# Minibinder design against a Diacronema lutheri cupin domain protein

The target is a cupin type-1 domain-containing protein from Diacronema lutheri, possibly one domain of the full protein. Its binding site is a leucine-rich helix studded with arginines, together with neighbouring strands and loops.

Target sequence: MTMARWRWPSCLAMLLMALFAAGEGVGTALLREDAFAKIWEFTLEPGEQTGVHVHEYDYHFAVVSPSTLRVFAANGTVLFDFEARGTFGLRLLGGELVPIVGELPAALPAAHAVKNVGSTAYREILFESKVSTNATWPRPPGLPERARRLLRSLGDALRSLGQGPAATAGRKAEL

Starting binder, 68 residues in three helices: MLTPKQLSSEGLNLIALVGLESPPETTREAKRKLNKVIKALKNGDDDAFDLIDDFEDFMEDAIDELDR

Here is the predicted structure of the unmutated complex.
Amino acid sequence: MTMARWRWPSCLAMLLMALFAAGEGVGTALLREDAFAKIWEFTLEPGEQTGVHVHEYDYHFAVVSPSTLRVFAANGTVLFDFEARGTFGLRLLGGELVPIVGELPAALPAAHAVKNVGSTAYREILFESKVSTNATWPRPPGLPERARRLLRSLGDALRSLGQGPAATAGRKAEL
Amino acid sequence: MLTPKQLSSEGLNLIALVGLESPPETTREAKRKLNKVIKALKNGDDDAFDLIDDFEDFMEDAIDELDR
């Protein structure tokens, strides 16, 4: 009998990730924890995707090795892609993560998954703030302007869907 | 072109962003209106564009409150 179906490096990597995620953490390795913070290393090889994880804290992360990341809702819906470089900060509000620092296209649910869709290995250091208060976070810059821009874009896309090809003949035209 | 599911997700993200500084009831009503829009689009309902207008008007008012 042979064990040819098993790929030892893949099994070891999955086992190690399971060991590090035993507390269902948001990184691949817990580097430090005290009363104020958890500090994680998070790594993701090209094409690798996490399982769904749940953020329980406000957090920041600093990208050590950049890549393009794809964010998925817990149900597998693609939410957006972003260029992960520099620093990011997210505020947790009622199960939603709202980007306060860094360029993210949108807020995202606290429960999500991430895939490295770039060509390089991704590495970040992630800081969970166990002491969180909305009063210490600055208002997102340009919040009303950003919200208006997103609303316009969303409204246009909703109308475009309602005017799809199947509705062209005999459709209720907006003219 | 985005699917109804993707548009629902984008709408919820917008609502969460506005909800940072809005009353909780504003967020609940916005979600209710968004769900009506998505359902009407999926069903091909004749009132879909009216529902989009209603949702947009509600969100414009909510965003204007942020500028107060």

All structures and binding effects here are computed, and only experiments could confirm them. Each variant carries one or more replacements in the binder and is compared with the parent, the best design up to that point.

## 1. E10M/L14V

In the binder's first helix, Glu10 only grazes target Leu154, while Leu14 rests on target Ala147 and Leu151. Relative to the parent, E10M/L14V strengthens the predicted association.

Met10 lies across target Ser153, Leu154 and Ala157, and Val14 meets Leu150 and Leu151. Binder Ser9 also gains hydrogen bonds to the target's Ala107 backbone. Trading a charge for a nonpolar chain plausibly suits this greasy surface, though neither replacement is tested alone. Both are carried forward.

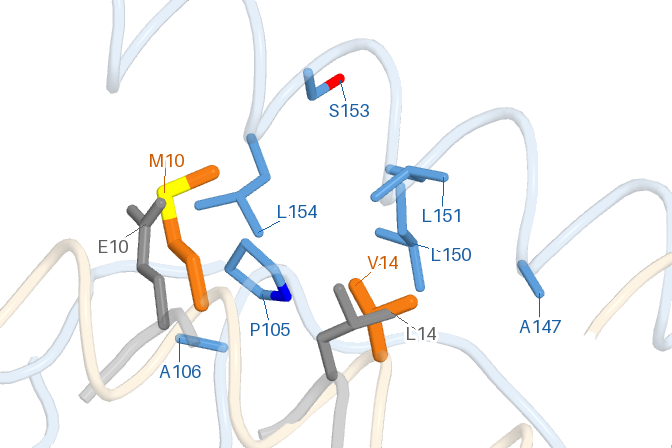
E10M/L14V near target Leu150, Leu151 and Leu154, with old side chains gray, new ones orange and target residues blue. Here and below, any dashes link polar atoms that lie close in one sampled model; the text counts only contacts that most of the models share.

## 2. F49D

Phe49, in the binder's third helix, lies against target Arg159, Gly162 and Gln163. In terms of predicted binding, F49D is an improvement over the parent.

Asp49 hardly reaches Arg159, so direct contacts do not explain the gain. A negative charge near that arginine may help at a distance. F49D joins the parent.

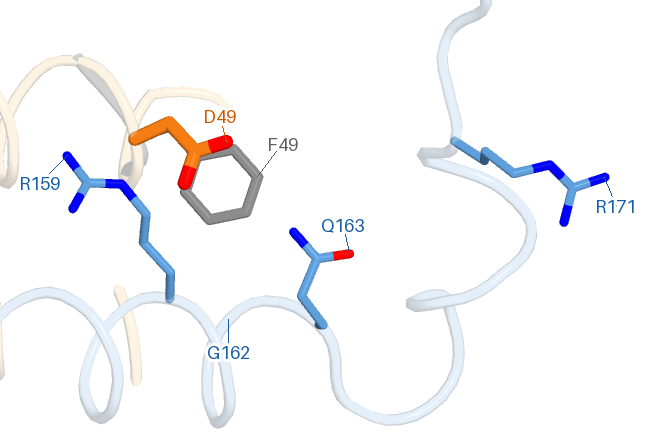
F49D with target Arg159, Gly162 and Gln163.

## 3. L66Q

Near the end of the third helix, binder Leu66 covers target Leu143 and Pro144, and its backbone hydrogen-bonds to Arg139. The L66Q variant is predicted to be a far looser binder than the parent.

Gln66 keeps only a glancing contact with Arg139, and binder Glu21 leaves target Leu143 too. A polar amide is probably a poor cover for this nonpolar patch. Leu66 stays.

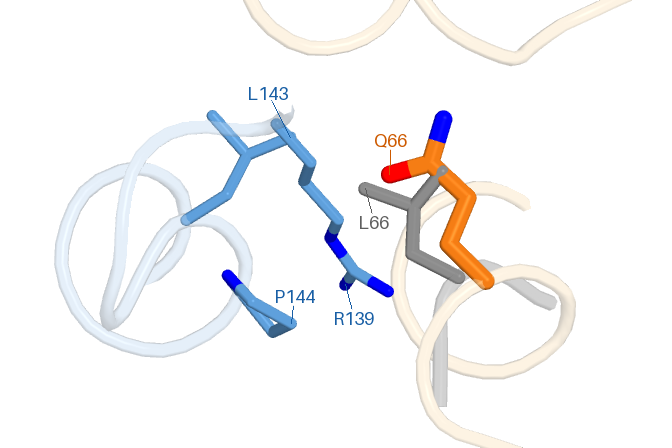
L66Q with target Arg139, Leu143 and Pro144.

## 4. I63L

Binder Ile63, in the third helix, sits against target Pro144, Ala147 and Arg148. Following I63L, the target is expected to be bound much worse than by the parent.

Leu63 retains Ala147 and Arg148 but misses Pro144, while binder Glu21 and Leu66 both lose target Leu143. Leucine is the same size as isoleucine but branches further from the backbone, so shape is the likely cause. The parent is unchanged.

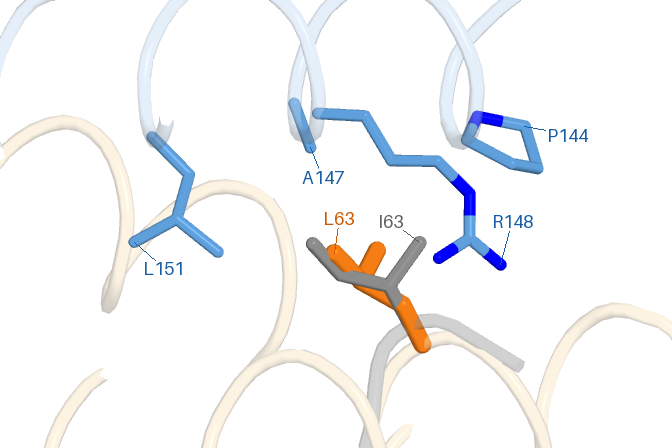
I63L with target Pro144, Ala147 and Arg148.

## 5. L66K

Binder Leu66, which contacts target Arg139, Leu143 and Pro144, now becomes lysine. L66K is predicted to be strongly detrimental to binding.

Lys66 merely brushes Arg139, and the hydrogen bond and nonpolar contacts disappear. As with glutamine, an unbranched chain with a polar tip seems unable to fill leucine's place. The variant is dropped.

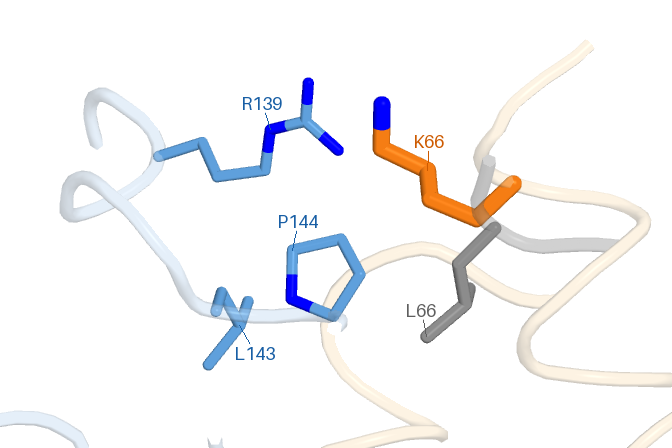
L66K with target Arg139, Leu143 and Pro144.

## 6. L7W/D53S

Leu7, in the binder's first helix, nestles against target Ala157, Leu158 and Leu161. Asp53, in the third, forms a salt bridge with target Arg159. Relative to the parent, L7W/D53S greatly weakens the modelled association.

Trp7 loses Ala157, and binder Leu41 comes away from target Leu161. Ser53 hydrogen-bonds to Arg159, which now pairs with binder Asp49. The bulky indole may crowd the leucine cluster, but its effect cannot be separated from that of the serine. Neither is kept.

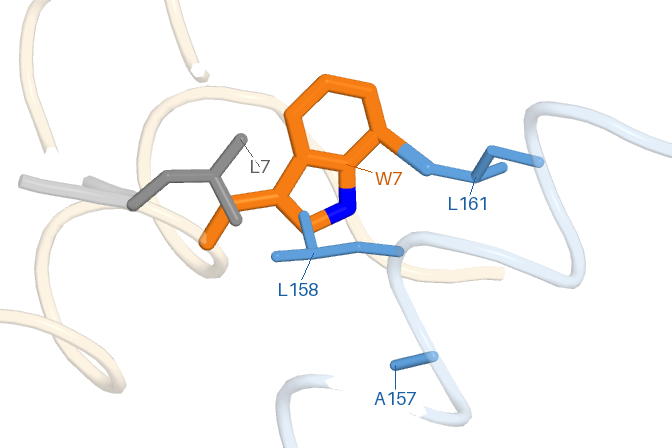
L7W with target Ala157, Leu158 and Leu161.

## 7. N13R

From the first helix, binder Asn13 hydrogen-bonds to the backbone of target Leu104 and touches Ala106 and Ala107 in the same loop. For predicted binding, N13R is a large step backward from the parent.

Arg13 forms a salt bridge with target Glu103 but gives up the asparagine's contacts. Binder Lys5, Gln6 and Ser9 also lose interactions. A short amide probably holds this loop close in a way that a long charged chain cannot. Asn13 remains.

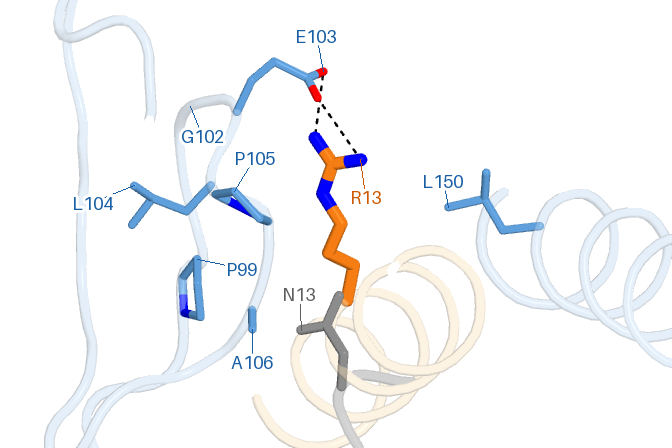
N13R with target Glu103, Leu104 and Ala106.

## 8. L20M/I38W

Binder Leu20, in the first helix, contacts target Arg91, Val98, Ile100 and Pro140. Ile38, in the second, only skims target Leu158. The L20M/I38W variant is expected to bind far more loosely than the parent.

Met20 keeps just Ile100 and Pro140. Trp38 settles on Leu158, while binder Leu7 loses that contact. Poorer filling by methionine, crowding by tryptophan or both could be responsible. The parent stands.

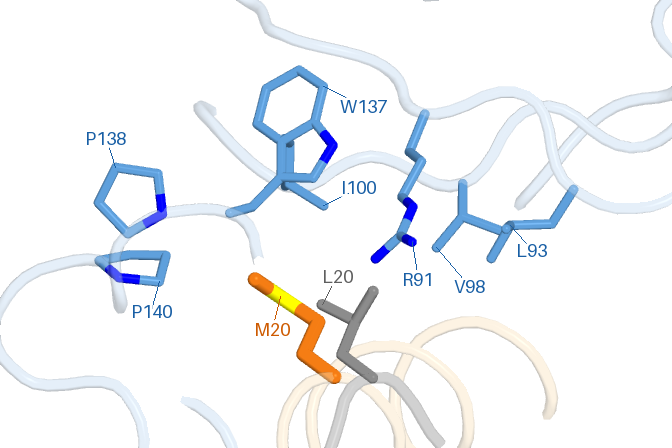
L20M with target Arg91, Val98, Ile100 and Pro140.

## 9. L7I

Binder Leu7, still against target Ala157, Leu158 and Leu161, is changed on its own to isoleucine. Following L7I, the target is predicted to be bound better than by the parent.

Ile7 touches the same residues, so the contacts offer no explanation, although its different branching may fit them more snugly. L7I is carried forward.

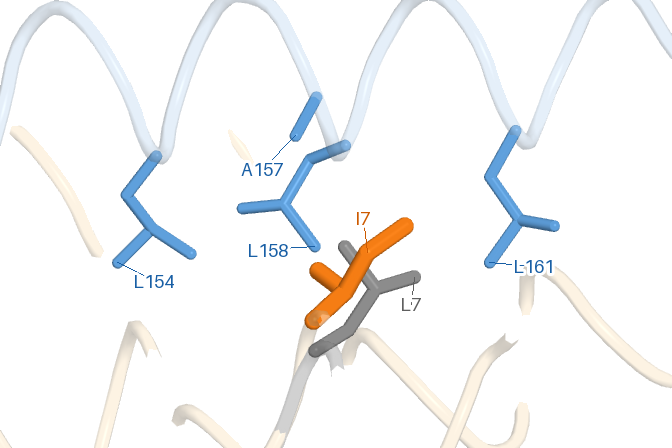
L7I with target Ala157, Leu158 and Leu161.

## 10. L17G/E56K

Binder Leu17, in the first helix, leans on target Leu143 and Arg146, and Glu56, in the third, pairs with target Arg159. L17G/E56K is predicted to be highly detrimental to binding.

Gly17 makes no lasting contact, Lys56 puts a positive charge beside Arg159, and the binder shifts on the target. Lost packing, glycine's tendency to destabilize helices and charge repulsion could each contribute. Both replacements are discarded.

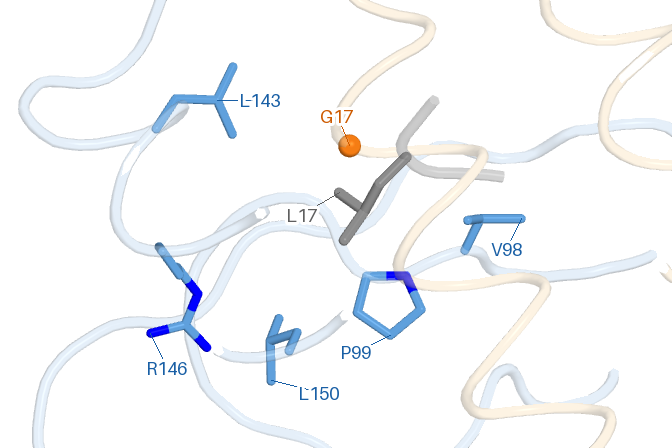
L17G with target Leu143, Arg146 and Leu150.

## 11. S9H

Ser9, in the binder's first helix, hydrogen-bonds to the backbone of target Ala107 through both its side chain and its main chain. Relative to the parent, S9H sharply weakens the computed association.

His9 rests on target Leu79 instead, and binder Asn13 loses its bond to target Leu104. The ring is probably too large to let the helix approach the loop closely. Ser9 is retained.

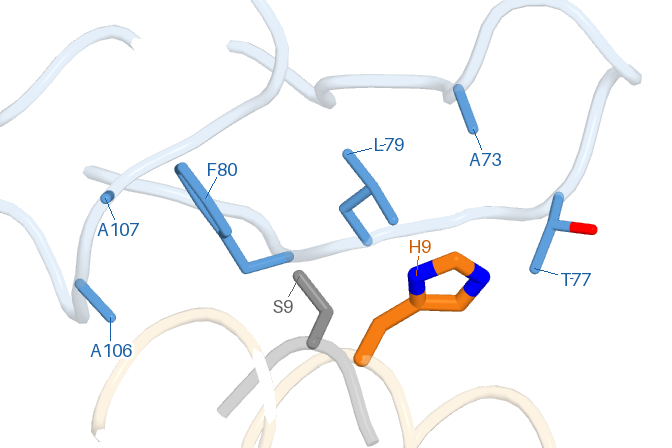
S9H with target Leu79, Ala106 and Ala107.

## 12. V14F/L41Q

Binder Val14 touches target Leu150 and Leu151, while Leu41, in the second helix, touches target Leu158 and Leu161. In predicted binding, V14F/L41Q is a major step back from the parent.

Phe14 additionally reaches target Ala147 and Leu154, and Gln41 hydrogen-bonds to the Leu158 backbone. However, the binder moves, and its Lys5, Gln6 and Ser9 lose contacts. The ring may act as a wedge, or the amide may disturb the leucine cluster. Neither is adopted.

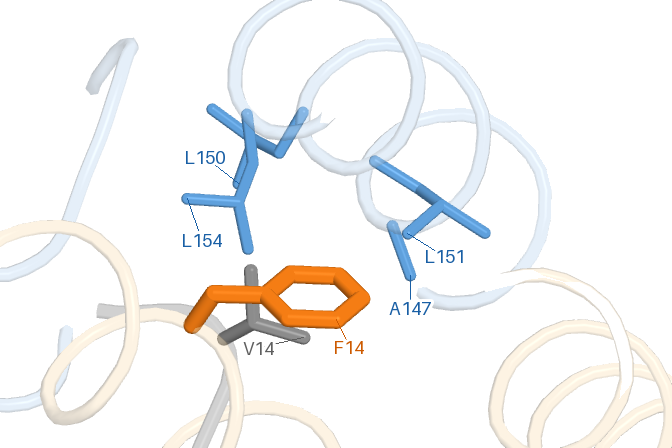
V14F with target Ala147, Leu150, Leu151 and Leu154.

## 13. D53N

Binder Asp53, the salt-bridge partner of target Arg159, becomes its uncharged counterpart. The D53N variant is predicted to bind about as tightly as the parent.

Asn53 hydrogen-bonds to the same arginine. That appears sufficient, perhaps because binder Glu56 still supplies a negative charge. The parent keeps Asp53.

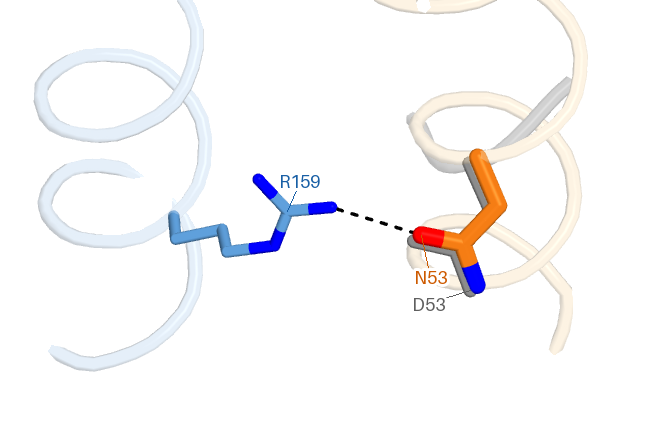
D53N with target Arg159.

## 14. Q6D/M10S

In the first helix, binder Gln6 lies on target Leu79, and Met10 spans target Ser153, Leu154 and Ala157. Following Q6D/M10S, the target is expected to be bound far worse than by the parent.

The variant cannot be placed reliably on the target, so its contacts are unknown. Both new side chains are short and polar and plausibly leave nonpolar surface uncovered, but their separate effects are unresolved. The variant is set aside.

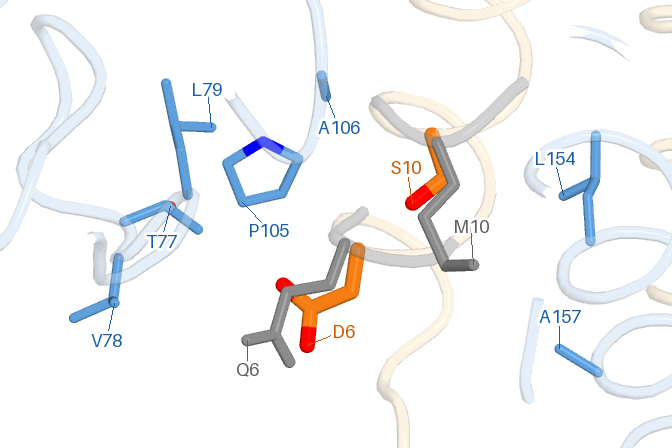
Q6D/M10S with target Leu79, Leu154 and Ala157.

## 15. L66F

An aromatic residue replaces binder Leu66 at its contact with target Arg139, Leu143 and Pro144. L66F is predicted to be very unfavorable for binding.

Phe66 preserves the backbone hydrogen bond and packs against all of these residues, so the contacts leave the loss unexplained. Together with the glutamine and lysine variants, this suggests that the site needs leucine's shape as well as its nonpolar character. Leu66 stays.

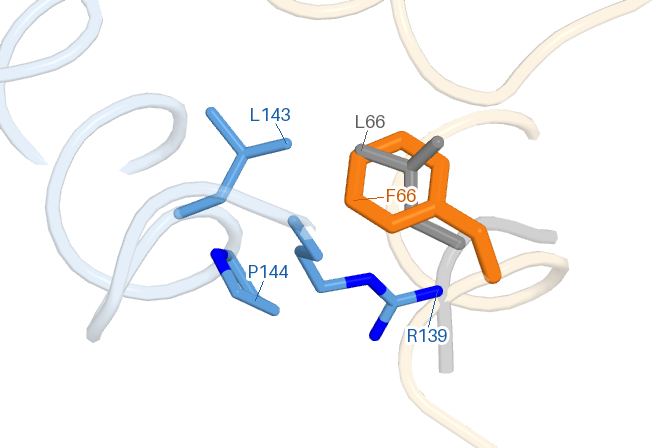
L66F with target Arg139, Leu143 and Pro144.

## 16. I7R/E56V

Binder Ile7 sits against target Ala157, Leu158 and Leu161, and Glu56 bridges to target Arg159. Relative to the parent, I7R/E56V greatly weakens the predicted association.

Arg7 keeps those neighbours and hydrogen-bonds to the Ala157 backbone, while Val56 scarcely reaches target Leu151 and Arg159. A charge among leucines and a missing salt bridge are both plausible costs, and neither is isolated. The parent is unchanged.

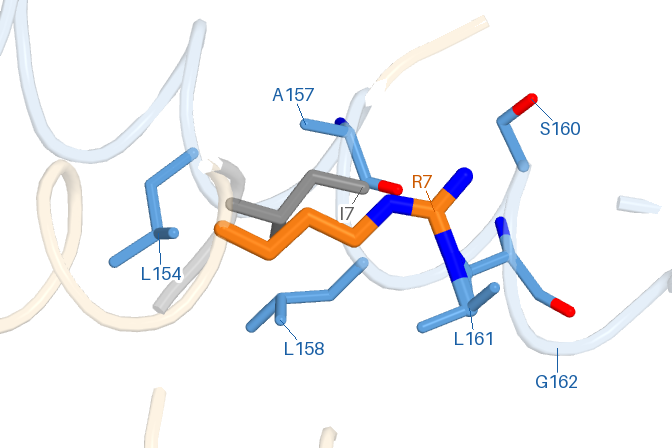
I7R with target Ala157, Leu158 and Leu161.

## 17. P4M

Pro4, at the start of the binder's first helix, touches target Leu161. In terms of predicted binding, P4M is a step backward from the parent.

Met4 still touches Leu161, but binder Leu41 loses that contact and binder Leu66 loses target Pro144. Proline's rigidity may help set the start of the helix and, through it, the binder's seating. Pro4 is kept.

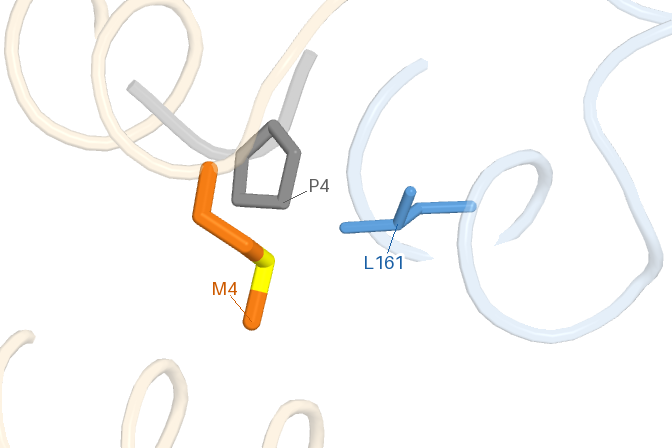
P4M with target Leu161.

## 18. L66E

Binder Leu66, on target Leu143 and Pro144 and bonded to Arg139, is exchanged for an acidic residue. The L66E variant is predicted to be a much looser binder than the parent.

Glu66 forms no salt bridge and only grazes Arg139, losing the hydrogen bond and the packing. Again, a compact nonpolar fit seems to be what counts here. The replacement is not kept.

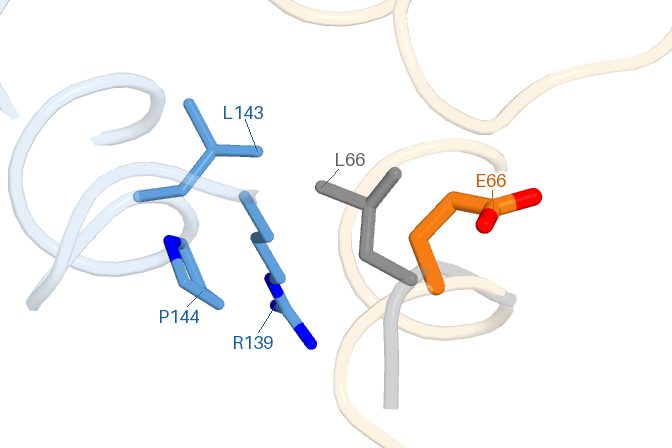
L66E with target Arg139, Leu143 and Pro144.

## What the target wants from a binder

The best design is variant 9, which carries L7I/E10M/L14V/F49D. It is predicted to bind far better than the starting design, with a confidently modelled interface.

Final sequence: MLTPKQISSMGLNVIALVGLESPPETTREAKRKLNKVIKALKNGDDDADDLIDDFEDFMEDAIDELDR

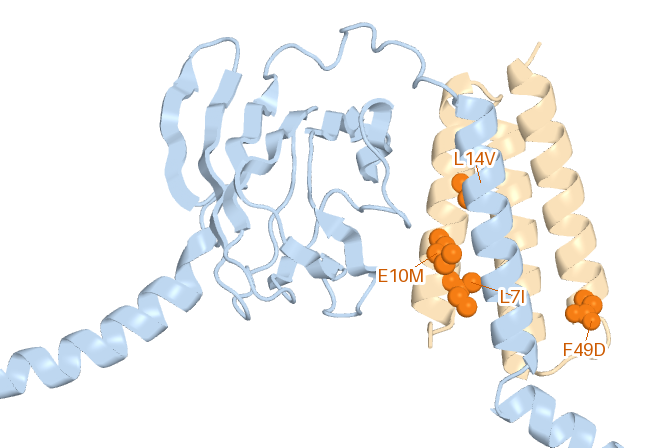
The final complex, with the target pale blue, the binder pale orange and side chains that differ from the start as orange spheres.

The predictions favor closely fitted aliphatic side chains along the target helix. Binder Ile7, Met10, Val14, Leu17 and Leu41 cover its nonpolar face, Ile63 and Leu66 cover the end around target Pro144, and binder Leu20 reaches the adjacent strand. Single replacements support isoleucine at binder positions 7 and 63, leucine at 66 and proline at 4. The evidence for positions 10, 14, 17, 20 and 41 comes only from paired replacements.

Against the target loop from Leu104 to Ala107, the predictions favor small hydrogen-bonding residues, serine at binder position 9 and asparagine at 13. Near target Arg159 they favor acidic or polar ones: aspartate over phenylalanine at binder position 49, aspartate or asparagine at 53 and, less certainly, glutamate at 56. Binder Glu21 pairs with target Arg139, and binder Asp64 and Asp67 with target Arg148, though none of these is varied.

The modelled outcomes argue against large side chains beside the loop, polar or aromatic residues at binder position 66 and, more tentatively, added bulk or charge among the leucines. A new contact is of little value if the surrounding fit suffers.